Nanobody substitutions against FK506-binding protein 2

Target, FK506-binding protein 2 from Candida glabrata: SKSKSDGLKFEITKKIPISKCKLKALPGDMVSVHYTGSLAENGKVFDSSLRRNEPIQFKLGAGQVIAGWEQGITGMCLGEKRTLHIPPELAYGSRGAGGVIPPNAVLDFDVELVDIARN

Starting nanobody, numbered sequentially along the chain: QVQLQESGGGLVQAGGSLRLSCAASGYNFREYFMGWYRQAPGKEREFVAAIYWDGSANYADSVKGRFTISRDNAKNTVYLQMNSLKPEDTAVYYCAALKFYLLRLYLYWGQGTQVTVSS

A model of the two together, with the target as the first chain:
Amino acid sequence: SKSKSDGLKFEITKKIPISKCKLKALPGDMVSVHYTGSLAENGKVFDSSLRRNEPIQFKLGAGQVIAGWEQGITGMCLGEKRTLHIPPELAYGSRGAGGVIPPNAVLDFDVELVDIARN
Amino acid sequence: QVQLQESGGGLVQAGGSLRLSCAASGYNFREYFMGWYRQAPGKEREFVAAIYWDGSANYADSVKGRFTISRDNAKNTVYLQMNSLKPEDTAVYYCAALKFYLLRLYLYWGQGTQVTVSS
């Protein structure tokens, strides 16, 4: 039978102890994230906030980023780091992106949650 | 904003070679991926080649081994060397500057240059 992706997988690469986890990212939050994104197949980096020395900011749960980020960043403690392993159906799918992301690409993201703004 | 001007197109016999150039201005050249796309009459615009920040390249299967993308950061110019040209390579060739924003790829297009390959 045809193999399919199992959905989002991730590892916590910097854990925040429970006693120090004062705030977790939730839908509706404005989050700031540093990241480096690469193709799982060959490790080629296609995007990184670290080159700009500035995190990206977005509203979690608002569909502003790829679905794998929506899933993988929700629940992160402030200051936590993760490596997200994102199957194509939670990223750029069978179409890819402009030839820079090939069709059906699995992506790896190293992410760090550096700020949460909540009202 | 970003401005791109292609040159080097023309009429060439099958088996011949052409070198396309794309002069870029109005942006930080090193922040963008650069790419070439093409559109034949009655067809959708398709990916040809892209060059990453580290100088590595990705190619459409139809042009691998025949086309080479390169960049000259000092001149803010990207090139497409096209060898072993075939009539099916006939198209308008577009230079593109490519940037990710909120994990979505945006393409900024040049005006295009016509390449016609005769038998």
């Amino acid at each position: 039978s045809k193999s399919k992706s199992d959905g989002l997988k991730f590892e916590i690469t910097k854990k925040i102890p429970i006693s120090k986890c004062k705030l977790k990212a939730l839908p509706g939050d404005m989050v700031s994230v540093h990241y480096t994104g690469s193709l799982a197949e060959n490790g080629k980096v296609f995007d990184s906030s670290l080159r700009r020395n500035e995190p990206i900011q977005f509203k979690l749960g608002a569909g502003q980023v790829i679905a794998g980020w929506e899933q993988g960043i929700t629940g992160m403690c402030l200051g936590e780091k993760r490596t997200l392993h994102i199957p194509p159906e939670l990223a750029y799918g069978s179409r890819g992106a402009g030839g820079v992301i090939p069709p059906n690409a699995v992506l790896d993201f190293d992410v760090e949650l550096v700020d949460i703004a909540r009202n | 904003q970003v401005q791109l001007q292609e040159s080097g197109g023309g009429l060439v016999q099958a088996g011949g070679s052409l070198r396309l150039s794309c002069a870029a201005s109005g942006y930080n050249f090193r922040e963008y991926f650069m790419g070439w796309y093409r559109q034949a009459p009655g067809k959708e615009r398709e990916f040809v080649a892209a060059i990453y920040w580290d100088g590595s390249a990705n190619y459409a299967d139809s042009v691998k081994g025949r086309f080479t993308i390169s960049r000259d950061n000092a001149k803010n110019t990207v090139y497409l060397q096209m060898n072993s040209l075939k009539p099916e390579d006939t198209a308008v060739y577009y230079c593109a500057a490519l940037k990710f924003y909120l994990l979505r790829l945006y393409l900024y297009w040049g005006q295009g240059t016509q390449v016609t390959v005769s038998s």

All structures and binding outcomes here were computed by a model, and none was measured.

1. The first mutant changed methionine 34 to glutamate, aspartate 54 to glycine and asparagine 58 to arginine. Only Asn58, in CDR2, had held a steady contact, a hydrogen bond to the backbone of target Gly99. Predicted affinity rose, and this mutant became the parent. Arg58 kept the bond and lay against target Val100 and Pro102, while Gly54 grazed target Arg51. Arginine's longer reach plausibly helped, although its contribution was not isolated.

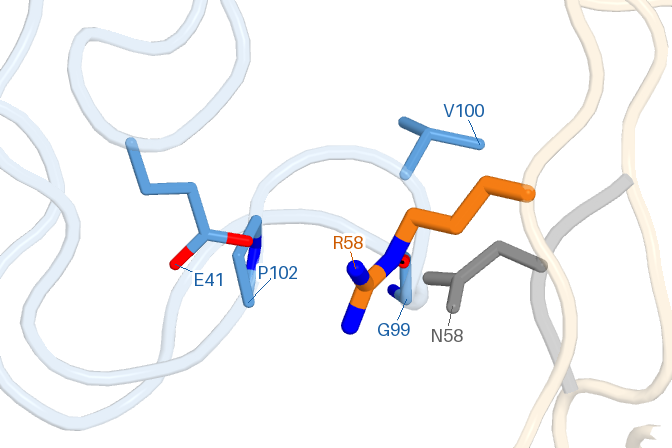
Asparagine 58 to arginine, with the old side chain gray, the new one orange, and target Glu41, Gly99, Val100 and Pro102 blue. These views use one predicted model apiece and draw its polar contacts as dashes; the text counts only contacts that most of the models share.

2. This mutant combined arginine 30 to serine, tryptophan 53 to threonine, arginine 58 to asparagine and tyrosine 101 to arginine. Arg30 had contacted target Arg51 and Arg52, Trp53 target Arg51, and Arg58 the target's Gly99 loop; Tyr101 had no steady partner. Predicted affinity was about the same, so the parent stayed. Thr53 still met target Arg51, and Asn58 hydrogen-bonded to target Lys44 and the Gly99 and Val100 backbone, perhaps offsetting the lost packing.

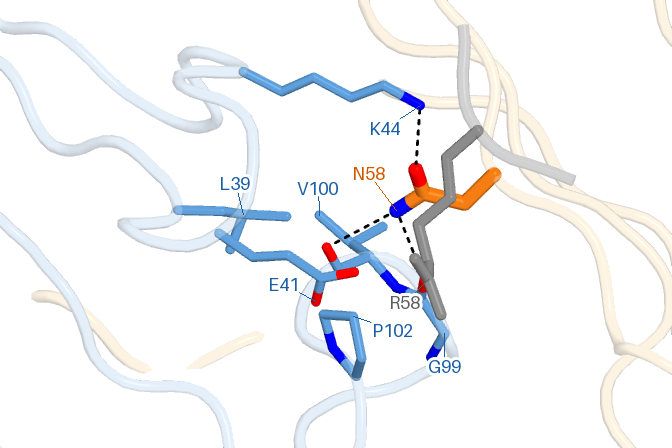
Arginine 58 to asparagine, beside target Lys44, Gly99, Val100 and Pro102.

3. Next came phenylalanine 33 to leucine, alanine 57 to tryptophan, arginine 58 to serine and arginine 104 to leucine. The old residues had touched, respectively, the target's Val100, Lys44, Gly99 loop and Gly63 backbone. The mutant roughly matched the parent in silico and was set aside. Ser58 and Leu104 lost the arginines' hydrogen bonds, but Leu33 added target Phe46 and binder Tyr52 added target Leu39 and Val45, possibly in compensation. Trp57 kept the bond to target Lys44, which used the binder's backbone.

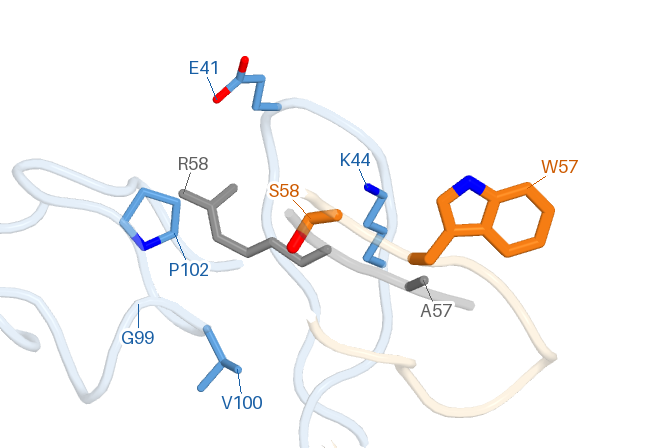
Arginine 58 to serine and alanine 57 to tryptophan, near target Lys44, Gly99 and Val100.

4. The substitutions were arginine 30 to lysine, tryptophan 53 to valine, leucine 98 to alanine and leucine 107 to methionine. Arg30 and Trp53 had leaned on target Arg51, Leu98 had brushed target Val100, and Leu107 had no lasting contact. Predicted affinity fell sharply. Val53 still reached target Arg51, but Lys30 and Ala98 held nothing steadily. Shortening residue 98 may have removed support from CDR3, though no single cause was established.

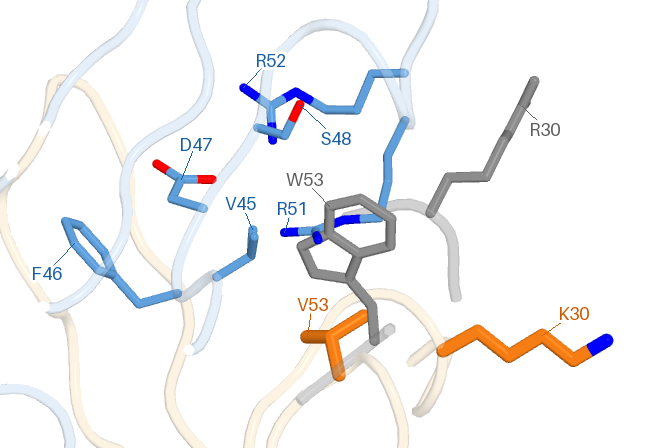
Tryptophan 53 to valine and arginine 30 to lysine, near target Phe46, Arg51 and Arg52.

5. This mutant carried phenylalanine 29 to tryptophan, arginine 30 to phenylalanine, phenylalanine 100 to arginine and leucine 103 to phenylalanine. The first two sat by target Arg51. In CDR3, Phe100 had rested on target Phe46, Asp47, Val100 and Ile101, and Leu103 among target Tyr35, Ile66, Trp69 and Phe109. The set was expected to hurt greatly. No reliable pose emerged, so new contacts were unknown. A charge at 100 or a bulky ring at 103 probably suited these largely hydrophobic sites poorly.

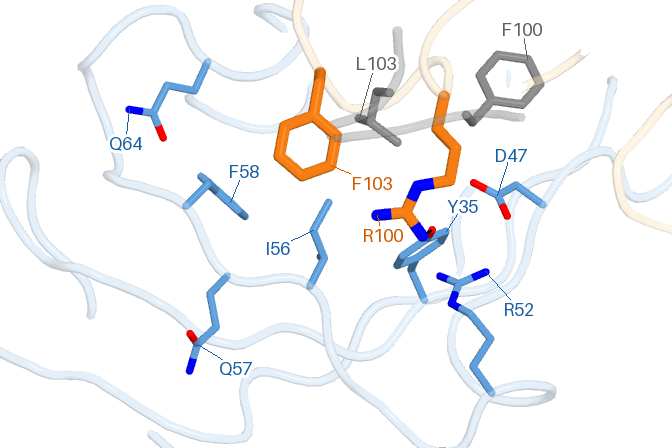
Leucine 103 to phenylalanine and phenylalanine 100 to arginine, with target Tyr35, Asp47, Ile56 and Phe58.

6. Tryptophan 53 to tyrosine, arginine 58 to tryptophan and arginine 104 to tyrosine replaced residues bonded to target Arg51, Gly99 and Gly63, respectively. The mutant underperformed in silico. Trp58 spread across target Lys44, Val45, Phe46 and Val100, and Tyr104 met target Val65, but Tyr53 lost steady contact. The added aromatic packing apparently did not repay the loss of the original hydrogen bonds.

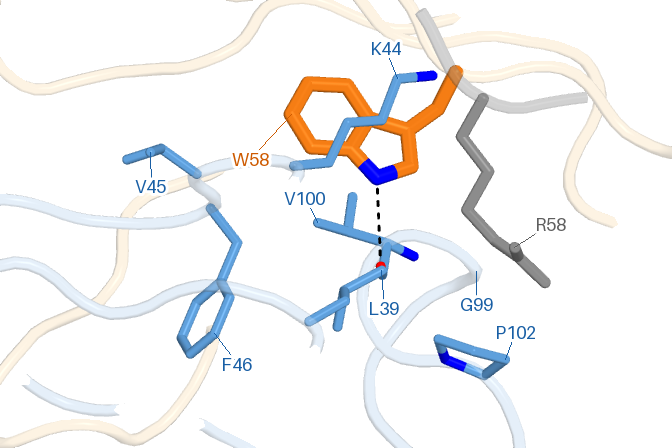
Arginine 58 to tryptophan, beside target Lys44, Val45, Phe46 and Val100.

7. Tryptophan 53 to serine was tested alone. This CDR2 tryptophan had pressed against target Arg51 and bonded to it through the binder's backbone. Predicted affinity increased, making this the new parent. Ser53 only skimmed target Arg51, and packing on target Val100 passed from binder Tyr52 to framework Phe47. The contacts did not explain the gain; a smaller residue may have let the loop settle more easily.

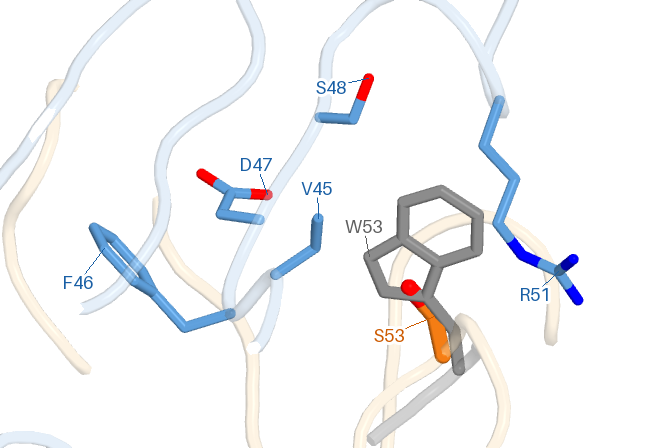
Tryptophan 53 to serine, near target Phe46, Asp47 and Arg51.

8. Three substitutions fell in CDR3: leucine 98 to tyrosine, leucine 102 to tyrosine and arginine 104 to leucine. Leu98 had lightly touched target Val100, Leu102 had grazed the target's Ile56 to Phe58 strand, and Arg104 had bonded to target Gly63. A large decrease in predicted affinity followed. Both tyrosines packed more closely, but the Gly63 bond vanished and binder Glu31 approached target Glu54. The lost bond and repulsion between like charges could both have contributed.

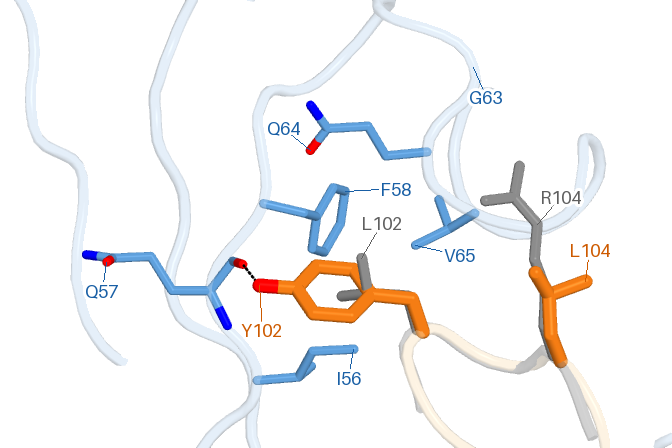
Leucine 102 to tyrosine and arginine 104 to leucine, with target Ile56, Gln57, Phe58 and Gly63.

9. The sole substitution was arginine 104 to lysine, at the residue bonded to the backbone of target Gly63. Predicted affinity fell. Lys104 lost that bond and made only glancing contact with target Gly63, Gln64 and Tyr92. Because the charge was preserved, the result suggested that arginine's reach and hydrogen-bonding geometry mattered in this parent.

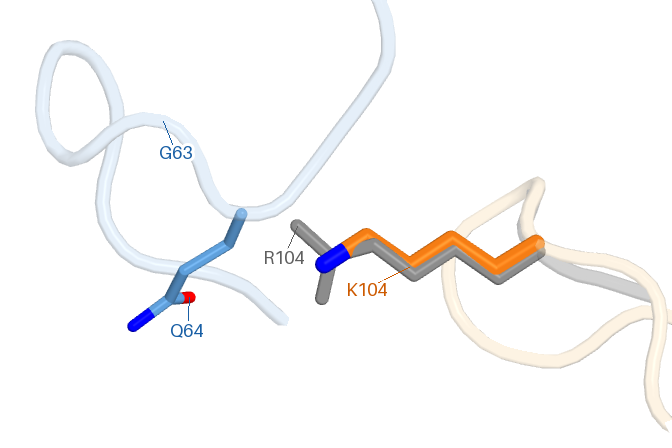
Arginine 104 to lysine, beside target Gly63 and Gln64.

10. This mutant joined glutamate 31 to serine, phenylalanine 33 to tyrosine, arginine 104 to tyrosine and leucine 105 to glutamine. Glu31 had contacted target Arg52, Phe33 target Val100, Arg104 target Gly63, and Leu105 target Ala97 and Val100. It underperformed badly in silico, and the binder could not be placed with confidence. Polar groups facing the target's nonpolar Ala97 and Val100 offered one possible explanation, and the loss of Arg104 another.

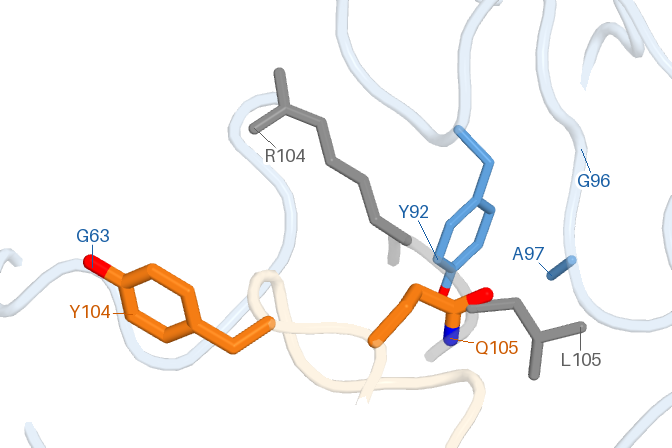
Leucine 105 to glutamine and arginine 104 to tyrosine, with the old binder overlaid on the new pose near target Gly63, Tyr92 and Ala97.

11. Serine 53 to valine and alanine 57 to threonine accompanied arginine 104 to lysine. Ser53 had brushed target Arg51, while Ala57 and Arg104 had bonded to target Lys44 and Gly63, respectively. Predicted affinity hardly moved, and the parent was retained. Lys104 again lacked the Gly63 bond, but Val53 packed against target Arg51 and binder Leu98 against target Val100. Since lysine alone had been unfavorable, its companions seemed to compensate.

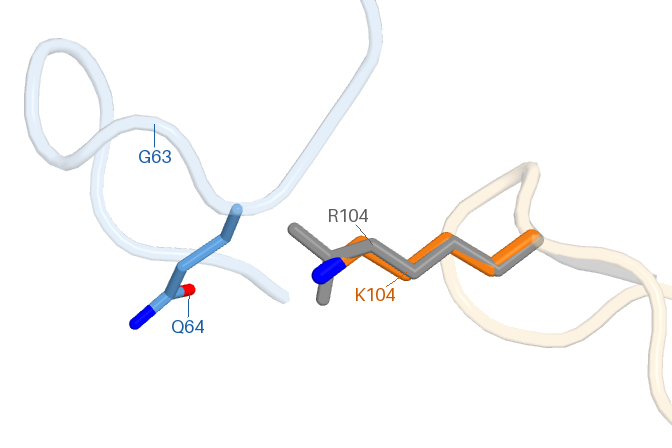
Arginine 104 to lysine in this mutant, with target Gly63 and Gln64.

12. The next set was arginine 30 to lysine, serine 53 to valine, serine 56 to aspartate and arginine 58 to asparagine. Arg30 and Ser53 had grazed target Arg51, and Ser56 had met target Lys44. In this parent, Arg58 had both held the target's Gly99 loop and formed a salt bridge with target Glu41. Predicted affinity decreased. Val53 and Asp56 rested on target Arg51 and Lys44, but Asn58 made only faint contacts. Unlike in mutant 2, it formed no replacement hydrogen bonds, which might explain the difference.

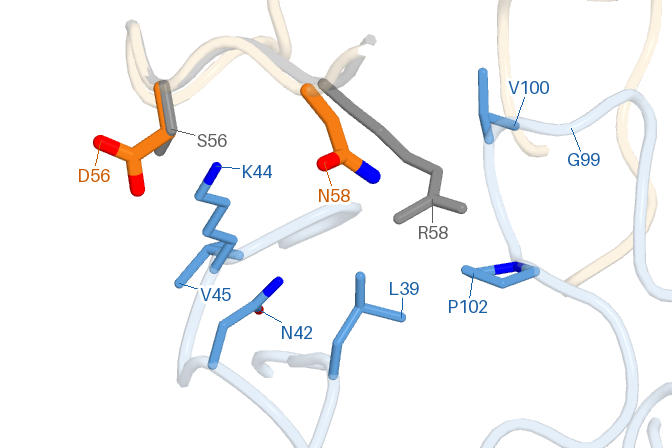
Arginine 58 to asparagine and serine 56 to aspartate, near target Leu39, Asn42, Lys44 and Gly99.

13. Tyrosine 52 to phenylalanine came with leucine 102 to tyrosine and arginine 104 to serine. Tyr52 had touched target Phe46 and bonded to the target's Val100 backbone, Leu102 had skimmed the target's Ile56 strand, and Arg104 had bonded to target Gly63. The combination was expected to hurt. Phe52 packed on target Phe46 and Val100, and Tyr102 bonded to the target's Gln57 backbone. The hydrogen bonds lost at 52 and 104 probably outweighed these gains.

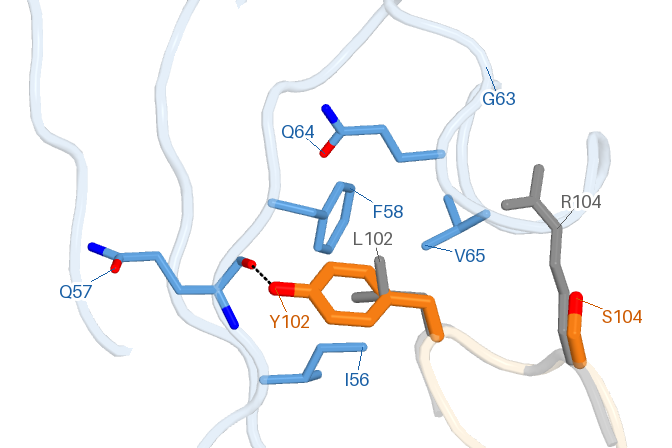
Leucine 102 to tyrosine and arginine 104 to serine, with target Ile56, Gln57, Phe58 and Gly63.

14. This mutant changed glutamate 31 to leucine, phenylalanine 33 to isoleucine, serine 56 to aspartate and leucine 98 to methionine. Glu31 had met target Arg52, Ser56 target Lys44, and Phe33 and, faintly, Leu98 target Val100. It slightly outperformed the parent in silico and replaced it. Leu31 lay on target Arg51, Ile33 and Met98 on target Val100, and Asp56 beside target Lys44. Closer nonpolar packing or complementary charge may have supplied the small gain.

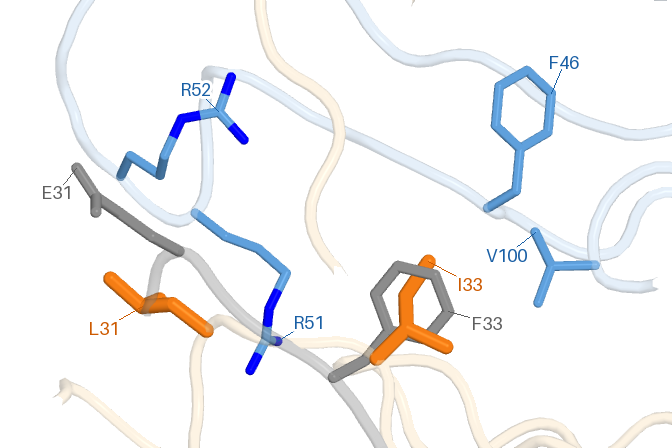
Phenylalanine 33 to isoleucine and glutamate 31 to leucine, near target Phe46, Arg51, Arg52 and Val100.

15. Arginine 58 to tyrosine replaced a residue that had bonded to target Gly99 and touched target Pro102. Predicted affinity stayed level, and arginine was kept. Tyr58 packed against target Leu39 and Pro102 and hydrogen-bonded to target Glu41, apparently an even exchange between large side chains with polar tips.

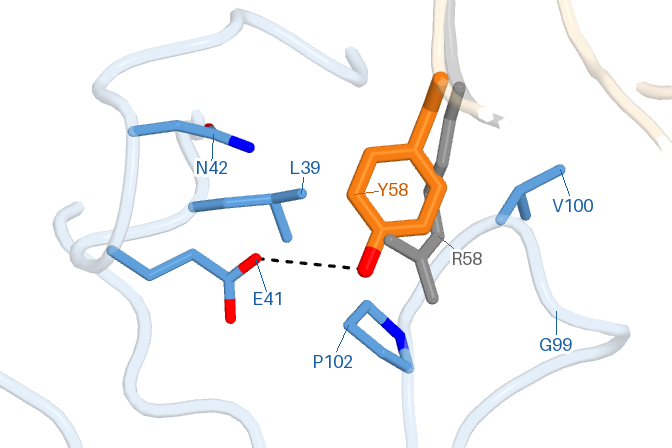
Arginine 58 to tyrosine, beside target Leu39, Glu41, Gly99 and Pro102.

16. Arginine 30 to serine shortened a CDR1 residue that by then only brushed target Arg51. The substitution was expected to make little difference and was not adopted. Ser30 had no steady partner, while binder Leu31 picked up target Arg52. The side chain at 30 thus seemed dispensable in this parent.

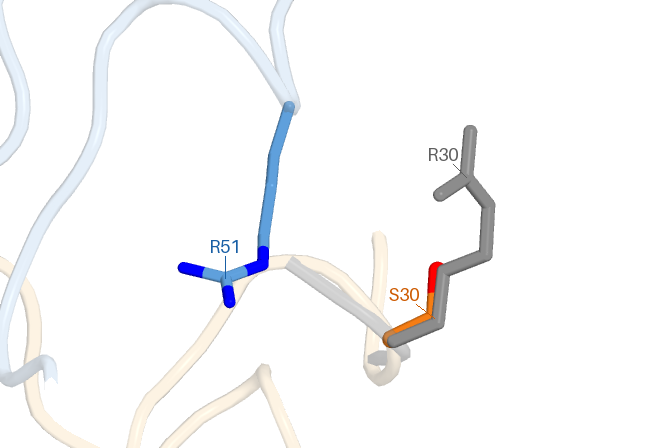
Arginine 30 to serine, near target Arg51.

The best design overall was mutant 14: QVQLQESGGGLVQAGGSLRLSCAASGYNFRLYIEGWYRQAPGKEREFVAAIYSGGDARYADSVKGRFTISRDNAKNTVYLQMNSLKPEDTAVYYCAAMKFYLLRLYLYWGQGTQVTVSS

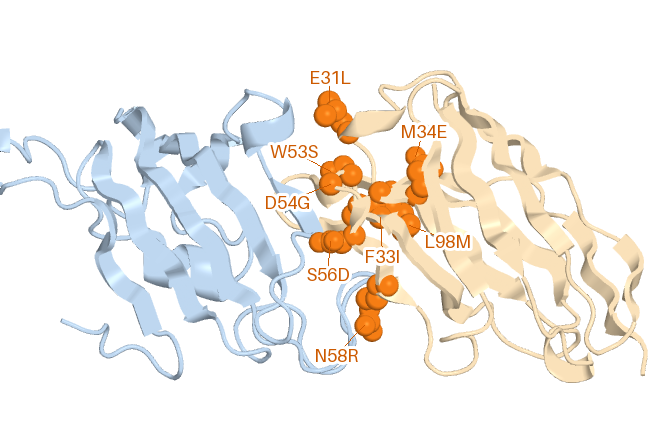
The whole final complex, with the target pale blue, the binder pale orange and side chains that differ from the start as orange spheres.

This design carried Leu31, Ile33, Glu34, Ser53, Gly54, Asp56, Arg58 and Met98. It far outperformed the starting nanobody in silico, with a confidently modelled interface.

The predictions favored a hydrophobic CDR3, with Leu103 among target Tyr35, Ile66, Trp69 and Phe109, Phe100 against target Phe46 and Ile101, and Leu105 on target Ala97 and Val100. Nonpolar residues at binder positions 33 and 98 also suited target Val100. Around this core, binder Tyr37, Arg58 and Tyr52 bonded to the backbone of target Gly98, Gly99 and Val100, respectively. Single substitutions favored serine over tryptophan at 53, accepted arginine or tyrosine at 58, and preferred arginine to lysine at 104, although its bond to target Gly63 was not steady in the final model.

The predictions disfavored combinations that put charge, polarity or extra bulk at binder positions 100, 103 and 105, and those that traded hydrogen bonds at several positions for more aromatic packing.